# Fitting a nanobody to ribosomal protein eL20, swap by swap

A leucine sits at the very end of our target's chain, just past a glycine and a glutamine, forming a greasy tip on a short tail. The target is the large ribosomal subunit protein eL20 from Nanoarchaeota, and the binder is a nanobody.

Target sequence: MEVKIYRVTGRINKVKIVHASKRKEGVITKRKIIYNFSKEVLGLNEKEVKERILSLFGSVYKVKRNNISIQEIKEIKNEDVTDQKLRKFLEMLKNGQL

Starting nanobody: QVQLQESGGGLVQAGGSLRLSCAVSGITASTYNMYWYRQAPGKQRELVAIILPFGLKLYADSAKGRFTISRDNTKNTVYLQMDNLKPEDTAVYYCNARRRGESYWGQGTQVTVSS

Modelled complex:
């Protein structure tokens, strides 16, 4: 079993409350906001990575799973990593600093 | 006493295959970052492959697609499978075990690839 680097991209739907008018108290307008996300994670396969991302957004950001849309899960090479913490970790490994 | 002993080197024709072994004693290899390096005459030692305790594998560009690092925890042994060998792969290959504050080297095994 081999751990790989994955890039997961997708969208999160959120509803925000926006006051519509200052002349009338209690007027509430709801607006749907879409947030794009990209996460780079270590994992065994796409299925495990998908579940990990869904659980992360559910537990940490309190976003229901049906408001999370995964658009792509792609295995990436070390040189394609853009997350700075992960890049530093990989560079330290290659330089024998760990 | 920690010992890393490489084996499996030798003379092979271009296009051939070899499997190197790094037999580890005195430590548990699966708890260390395990490296393969190589050094050709007159050149600096260069990284070939890494395997981490949790199984992440990393390869130098020269090794990608041709070499595979692996570990057998029951034998406390790390392997480097080398396929489609080229004359430029000729070098002494070294195993290295690394963890914070610790570094252990083997004595190396010669790989010679003839054209």
């Amino acid at each position: 079993m081999e751990v790989k680097i994955y890039r997961v991209t997708g969208r999160i739907n959120k509803v925000k409350i926006v006051h519509a008018s200052k002349r009338k108290e209690g007027v509430i307008t709801k607006r749907k906001i879409i947030y794009n996300f990209s996460k780079e994670v270590l994992g065994l396969n796409e299925k495990e990575v998908k579940e990990r991302i869904l659980s992360l957004f559910g537990s940490v950001y309190k976003v229901k799973r049906n408001n999370i849309s995964i658009q792509e899960i792609k295995e990436i090479k070390n040189e394609d990593v853009t997350d700075q913490k992960l890049r530093k970790f990989l560079e330290m490994l290659k330089n024998g600093q760990l | 006493q920690v010992q890393l002993q490489e084996s499996g080197g030798g003379l092979v024709q271009a296009g051939g295959s070899l499997r190197l072994s790094c037999a580890v004693s005195g430590i548990t290899a699966s708890t260390y970052n395990m490296y393969w390096y190589r050094q050709a005459p007159g050149k600096q030692r260069e990284l070939v492959a890494i395997i981490l305790p949790f199984g992440l594998k990393l390869y130098a560009d020269s090794a990608k697609g041709r070499f595979t690092i692996s570990r057998d925890n029951t034998k406390n042994t790390v392997y480097l499978q080398m396929d489609n060998l080229k004359p430029e792969d000729t070098a002494v290959y070294y195993c290295n075990a690394r963890r914070r504050g610790e570094s252990y080297w083997g004595q190396g095994t010669q790989v010679t690839v003839s054209s």

All structures and outcomes here come from computer prediction of the interface, with nothing measured in the lab. Residues are numbered sequentially along each chain, without an antibody numbering scheme.

Every swap is in the binder, and each mutant is built on the running best and compared with it. At first that is the starting nanobody, which has no reliable placement on the target.

## 1. L56M

How does L56M affect the predicted favourability of binding? It goes down. This CDR2 swap trades a branched leucine for a longer, more flexible methionine. Neither version docks convincingly, so there are no dependable contacts to explain the drop.

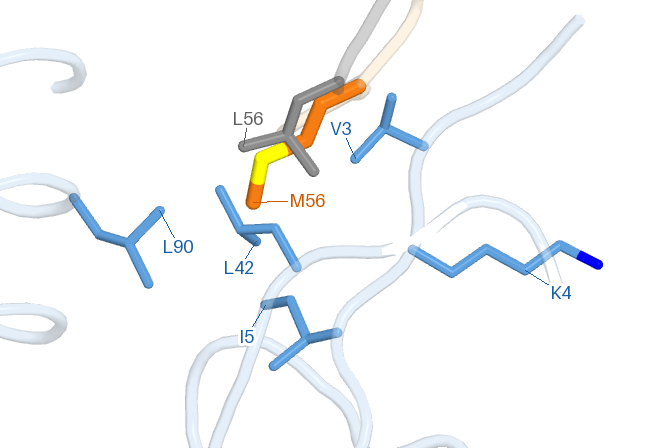
L56M near target V3, K4, I5, L42 and L90, with the old side chain in gray, the new one in orange and target residues in blue. In every panel, a dashed line is a polar contact in that particular model; a bond that most other predictions lack is treated as absent in the text.

## 2. R98H

Does R98H compromise modelled recognition of the target? No, recognition is about the same. Histidine shortens this CDR3 side chain and gives up most of its positive charge, but the binder's position stays uncertain. The starting design remains the running best.

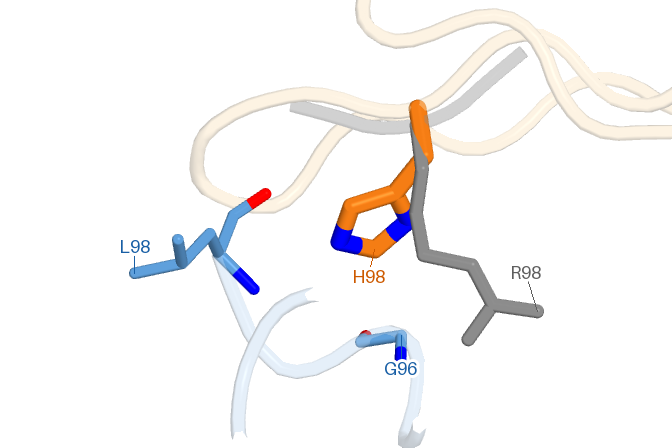
R98H beside target G96 and L98.

## 3. Y35F

Would Y35F make this binder better or worse at binding, as computed? Worse. The CDR1 ring stays and only its hydroxyl goes. That hints at a use for the hydroxyl, though neither model is firm enough to identify a partner.

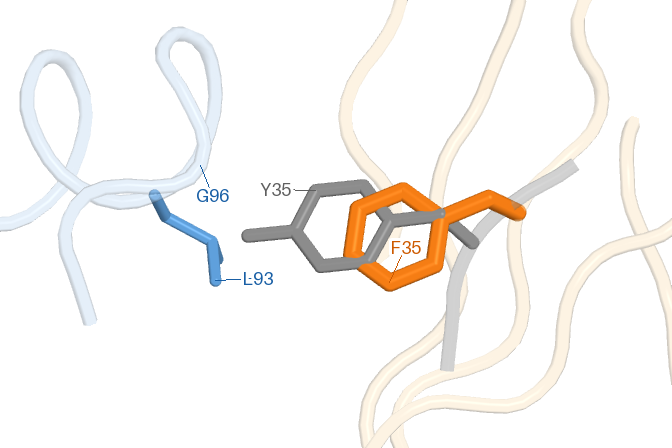
Y35F beside target L93 and G96.

## 4. L56A+R99V

Is L56A+R99V expected to help or hurt the interaction? Hurt. The pair trims a hydrophobic side chain in CDR2 and removes a charge from CDR3. With no settled pose and both changes made together, we cannot assign the loss to either.

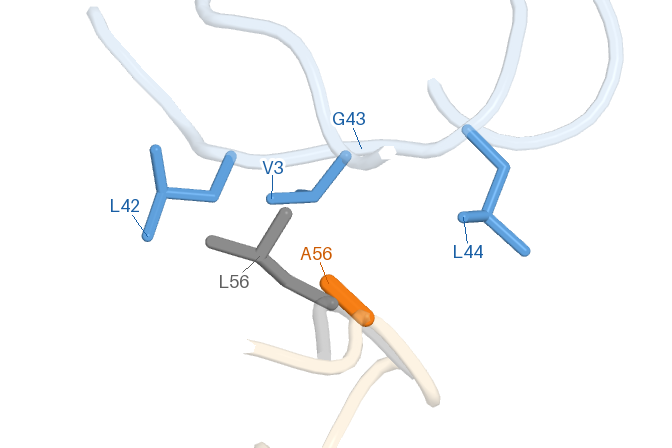
L56A near target V3, L42, G43 and L44, with the old binder laid onto the new pose.

## 5. A29V

Can A29V be regarded as beneficial for predicted engagement? No, it is inconsequential. A little extra bulk in CDR1 leaves the docking as uncertain as before, and the swap is dropped.

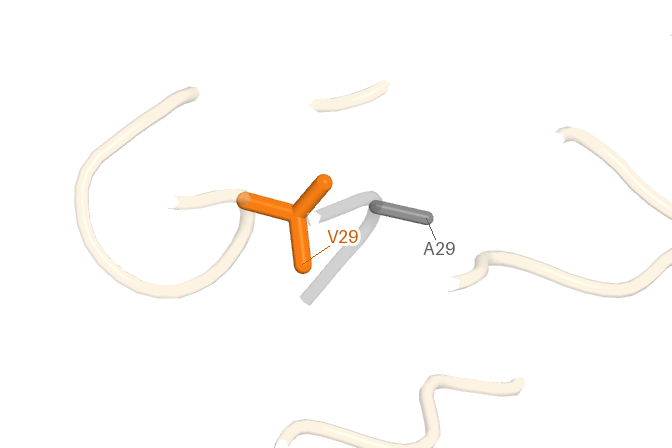
A29V, with no target residue close enough to draw.

## 6. R100G

What does R100G do to the computed favourability of binding? It goes up, and this mutant becomes the running best. The binder now has a credible pose, in which G100 of CDR3 just brushes L98, the target's terminal leucine.

So light a touch hardly explains the gain. More plausibly, removing the long, charged arginine makes room for the target's tail, or glycine lets the loop bend around it.

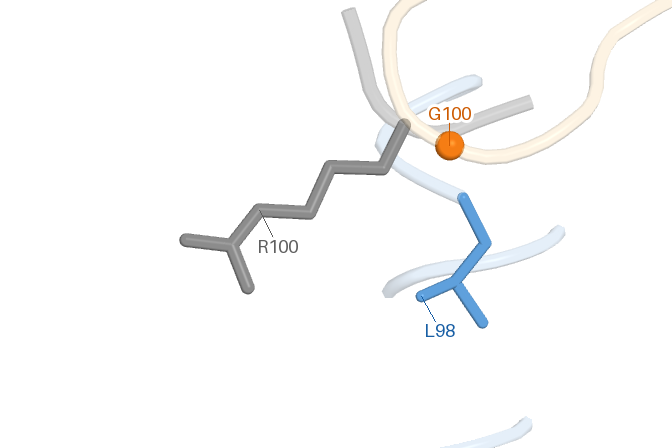
R100G beside target L98.

## 7. L58Y+R98G

Does L58Y+R98G compromise predicted recognition? Yes, severely. In the running best, CDR2's L58 rests against target N78, L90 and L93, while CDR3's R98 lies along target G96 and L98 and hydrogen bonds to the G96 backbone.

The mutant no longer docks reliably. Tyrosine may crowd the helical surface, and glycine has no side chain to offer the tail, but this pair cannot separate the two effects.

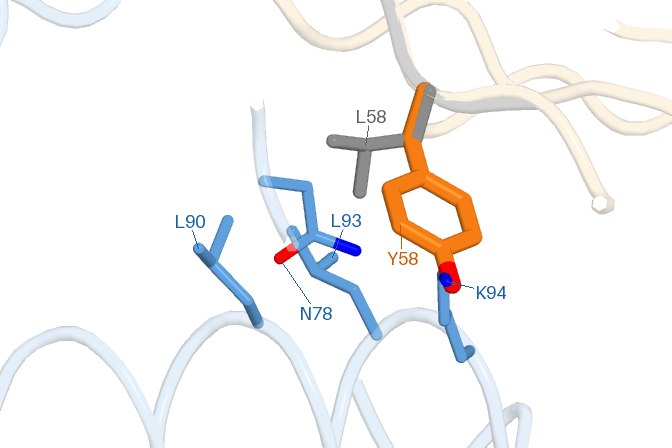
L58Y near target N78, L90, L93 and K94, with the mutant laid onto the earlier pose.

## 8. P53R

Would P53R leave modelled binding better or worse? Much worse. P53, in CDR2, has no consistent contact with the target, yet arginine here unsettles the whole pose. Lost contacts cannot account for that. Proline restricts the backbone, so it may help shape the loop with these particular neighbours.

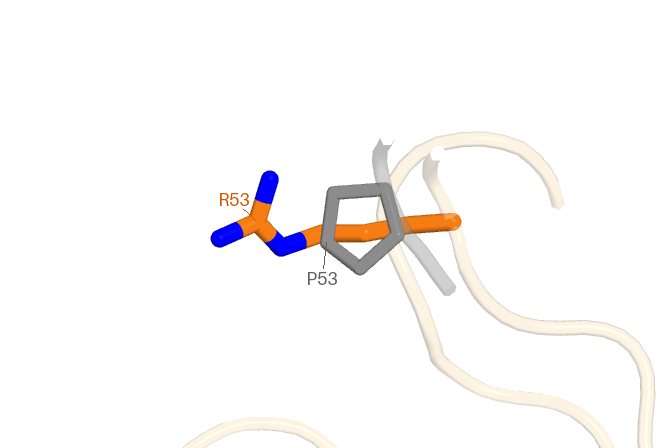
P53R, with no target residue close enough to draw.

## 9. N33D

Is N33D predicted to help or hurt the interaction? Hurt, and badly. N33 in CDR1 hydrogen bonds to the backbone of target L98, and with aspartate the placement becomes doubtful.

Aspartate has nearly the same shape, but it lacks asparagine's hydrogen bond donor and carries a negative charge. Both changes probably suit the oxygen-rich end of a chain poorly.

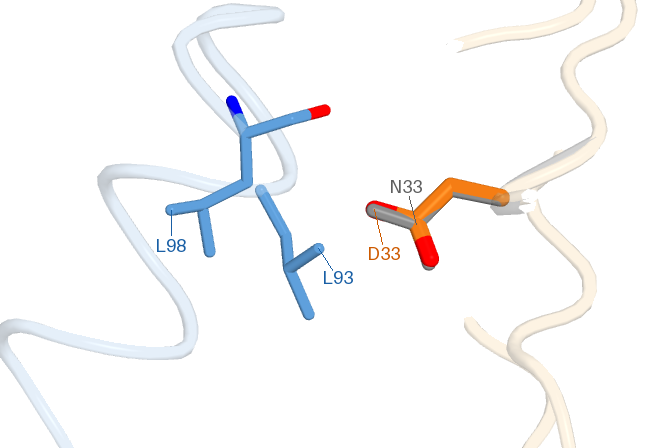
N33D near target L93 and L98, with the mutant laid onto the earlier pose.

## 10. L58Y

Is L58Y alone beneficial for computed engagement? No, it is detrimental. Leucine's fit against target N78, L90 and L93 gives way to an uncertain pose, suggesting that a large, rigid ring sits poorly there. The loss is smaller than in mutant 7, so R98G probably added to that damage.

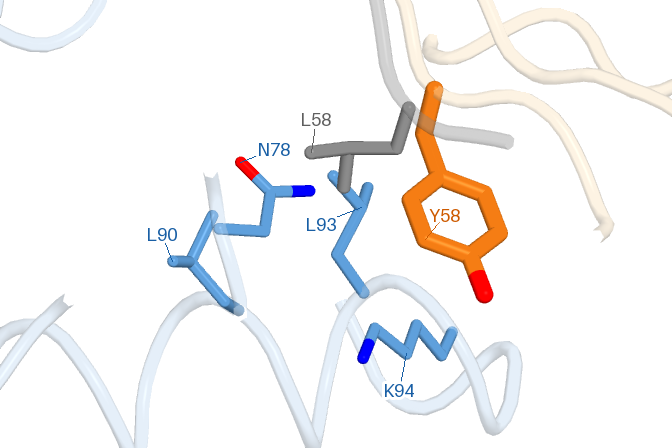
L58Y near target N78, L90, L93 and K94.

## 11. N33S+Y35I

How does N33S+Y35I affect the predicted favourability of binding? It falls sharply. Before these CDR1 swaps, N33 bonds to the backbone of target L98, while Y35 bonds to the backbone of L93 and leans on G96.

Afterwards, no pose can be trusted. Serine may be too short to reach, and isoleucine's side chain cannot hydrogen bond, so either could be responsible.

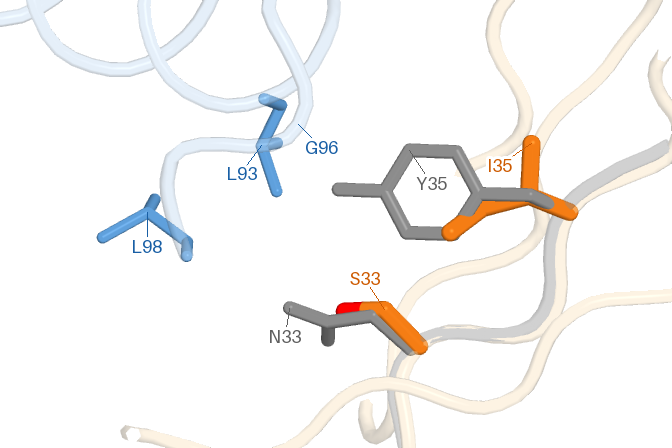
N33S+Y35I near target L93, G96 and L98, with the mutant laid onto the earlier pose.

## 12. I50L

Does I50L compromise modelled recognition? No, it is essentially unaffected. In CDR2, isoleucine touches target L93, and leucine reaches K94 as well. Elsewhere, binder F54 gains a backbone-to-backbone hydrogen bond with target V3, while binder L52 loses touch with target F89. These shifts may cancel out, and the running best keeps I50.

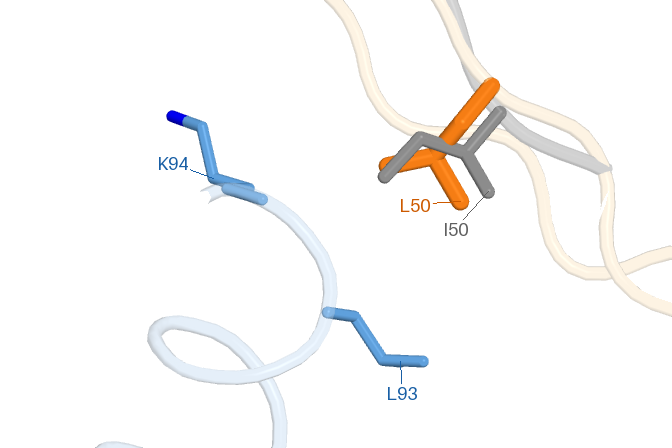
I50L beside target L93 and K94.

## 13. N33F+L52M

Would N33F+L52M make predicted binding better or worse? Far worse. The running best has N33 bonded to the target's L98 backbone and CDR2's L52 nestled against target F89 and L93. The mutant has no dependable pose.

Phenylalanine cannot replace that hydrogen bond, which fits the other losses at position 33. Methionine's share is unknown.

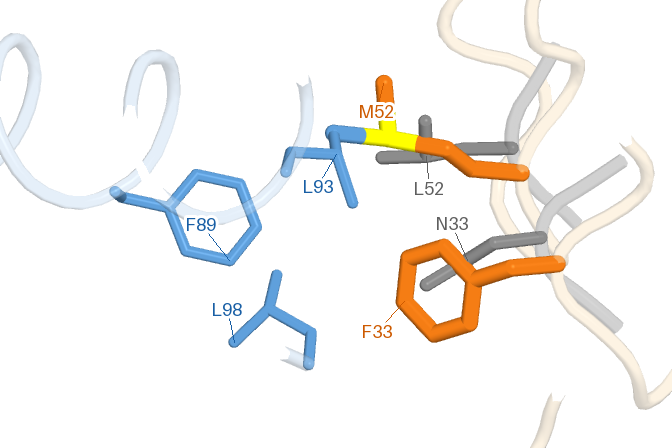
N33F+L52M near target F89, L93 and L98.

## 14. Y35F

Is Y35F expected to help or hurt, now that G100 is in place? Hurt, by a wide margin. Y35 hydrogen bonds to the target's L93 backbone and rests on G96. Phenylalanine keeps the ring, yet the binder loses its clear placement.

Together with mutant 3, this points to the hydroxyl. It likely satisfies a backbone carbonyl left exposed where the target's helix ends.

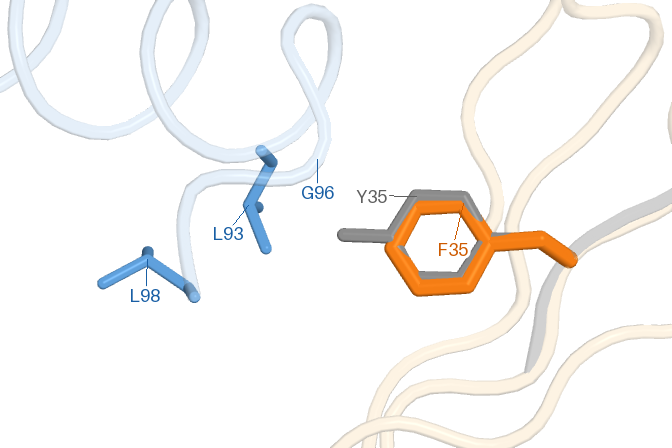
Y35F near target L93, G96 and L98, with the mutant laid onto the earlier pose.

## 15. F54V

Can F54V be regarded as beneficial for modelled engagement? Yes, and it joins G100 in the new running best. CDR2's F54 presses against target V3 and L42, whereas valine only grazes them.

Lighter contact does not itself explain the improvement. Perhaps the smaller side chain lets the rest of the loop settle more comfortably.

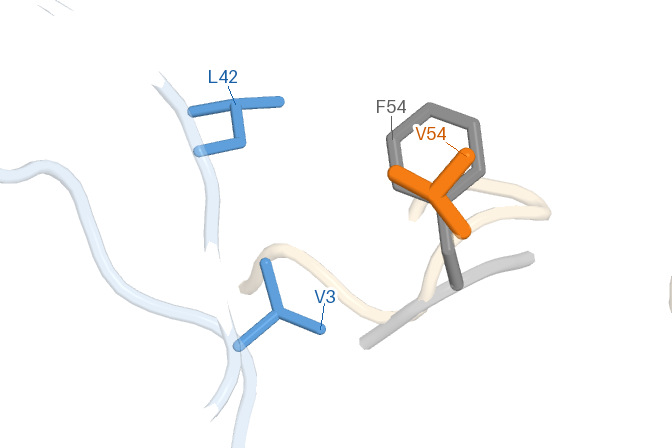
F54V beside target V3 and L42.

## 16. Y35T+L56I

What happens to the computed favourability of binding with Y35T+L56I? It drops steeply. In the running best, Y35 touches target L93 and G96 and bonds to the backbones of L93 and L98. Binder L56 sits against target V3, K4 and L42.

The mutant's docking is unreliable. Threonine has a hydroxyl but probably lacks tyrosine's reach, and isoleucine branches closer to the backbone than leucine. Neither swap is isolated here.

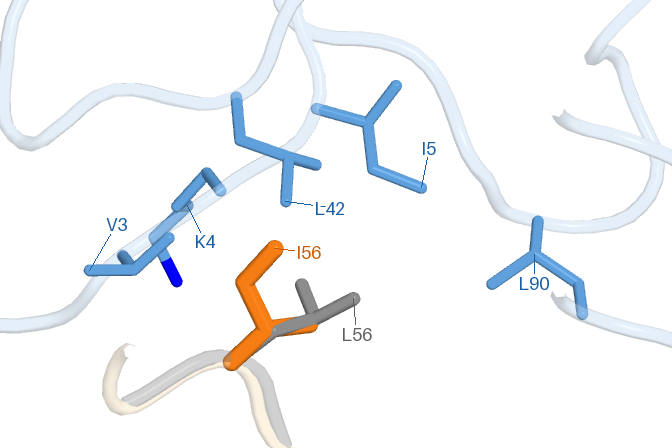
L56I near target V3, K4, I5, L42 and L90, with the mutant laid onto the earlier pose.

## 17. L52A+P53R

Does L52A+P53R compromise predicted recognition? No, recognition improves, and both CDR2 swaps enter the running best. Alanine keeps leucine's contact with target L93 but gives up F89. Arginine, like the proline before it, finds no lasting partner.

The interface shifts around them. Binder I50 and L58 pick up target K94, and G100 forms a backbone-to-backbone hydrogen bond with target L98. Binder L47 lets go of K94, Y35 loses its bond to L98, and R98 loses its bond to G96.

P53R was very damaging in mutant 8, so context matters. The smaller neighbours, A52 and V54, may allow a different loop shape, but L52A is never tested alone and the credit belongs to the pair.

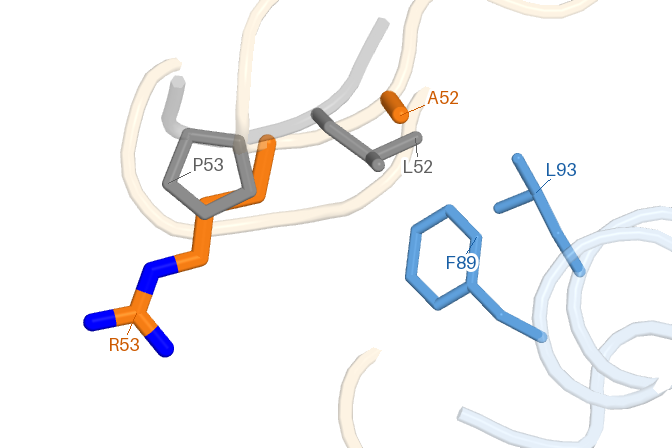
L52A+P53R near target F89 and L93.

## 18. R98D

Would R98D make computed binding better or worse? Much worse. Binder R98 still lies against target G96, and with aspartate the pose becomes uncertain. The short, negative side chain probably cannot cover the tail and may be repelled by the chain's terminal carboxylate. R98 stays.

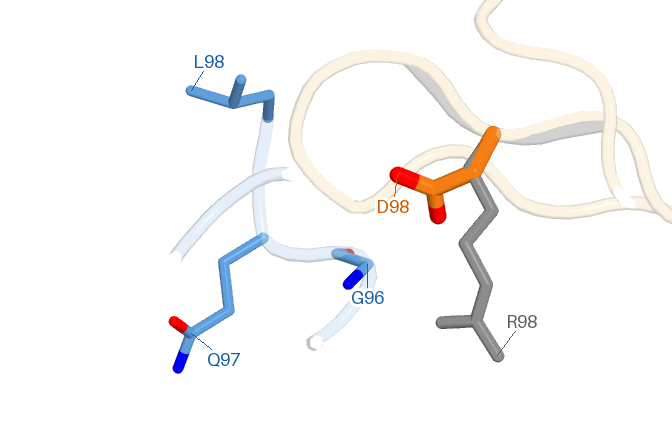
R98D near target G96, Q97 and L98, with the mutant laid onto the earlier pose.

## The overall best

Mutant 17 is the best design, carrying L52A+P53R+F54V+R100G. It is predicted to bind far better than the start, with a confidently modelled interface.

Final nanobody: QVQLQESGGGLVQAGGSLRLSCAVSGITASTYNMYWYRQAPGKQRELVAIIARVGLKLYADSAKGRFTISRDNTKNTVYLQMDNLKPEDTAVYYCNARRGGESYWGQGTQVTVSS

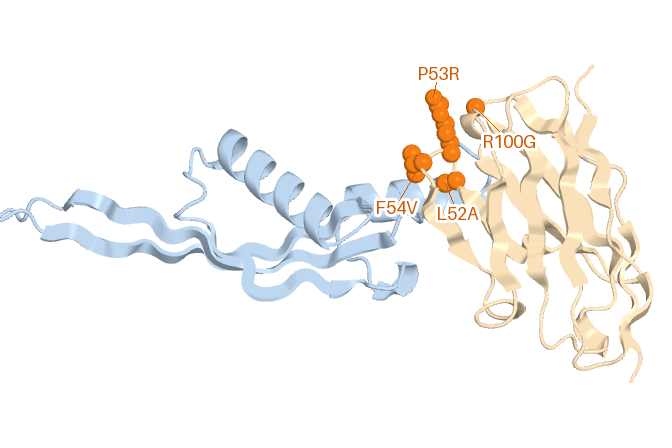
The final complex, with the target in pale blue, the binder in pale orange and side chains that differ from the start as orange spheres.

## What this target wants

At the end of the target's last helix and along its tail, the predictions favour partners for the backbone. Binder Y35 bonds to L93, while N33 and G100 bond to L98. Keep the tyrosine with its hydroxyl, the neutral amide at 33 and the glycine at 100. Arginine at 98 covers target G96, and acidic swaps at either 33 or 98 fare very poorly.

On the hydrophobic surfaces, the models favour modest aliphatic side chains. Binder I50, A52 and L58 gather around target L93, with I50 and L58 also reaching K94. Leucine serves about as well at 50, but avoid tyrosine at 58. Binder L56 covers target V3, I5 and L42, and no mutant that changes it improves. Nearby, valine beats phenylalanine at 54, while arginine at 53 is favoured only alongside A52 and V54.

Binder K57 and framework K64 form salt bridges with target E2 and E79, respectively. Positive charge looks well placed there, though no swap tests it. Overall, the predictions favour preserving the hydrogen bonds to the target's backbone and avoiding extra bulk in CDR2's hydrophobic contacts.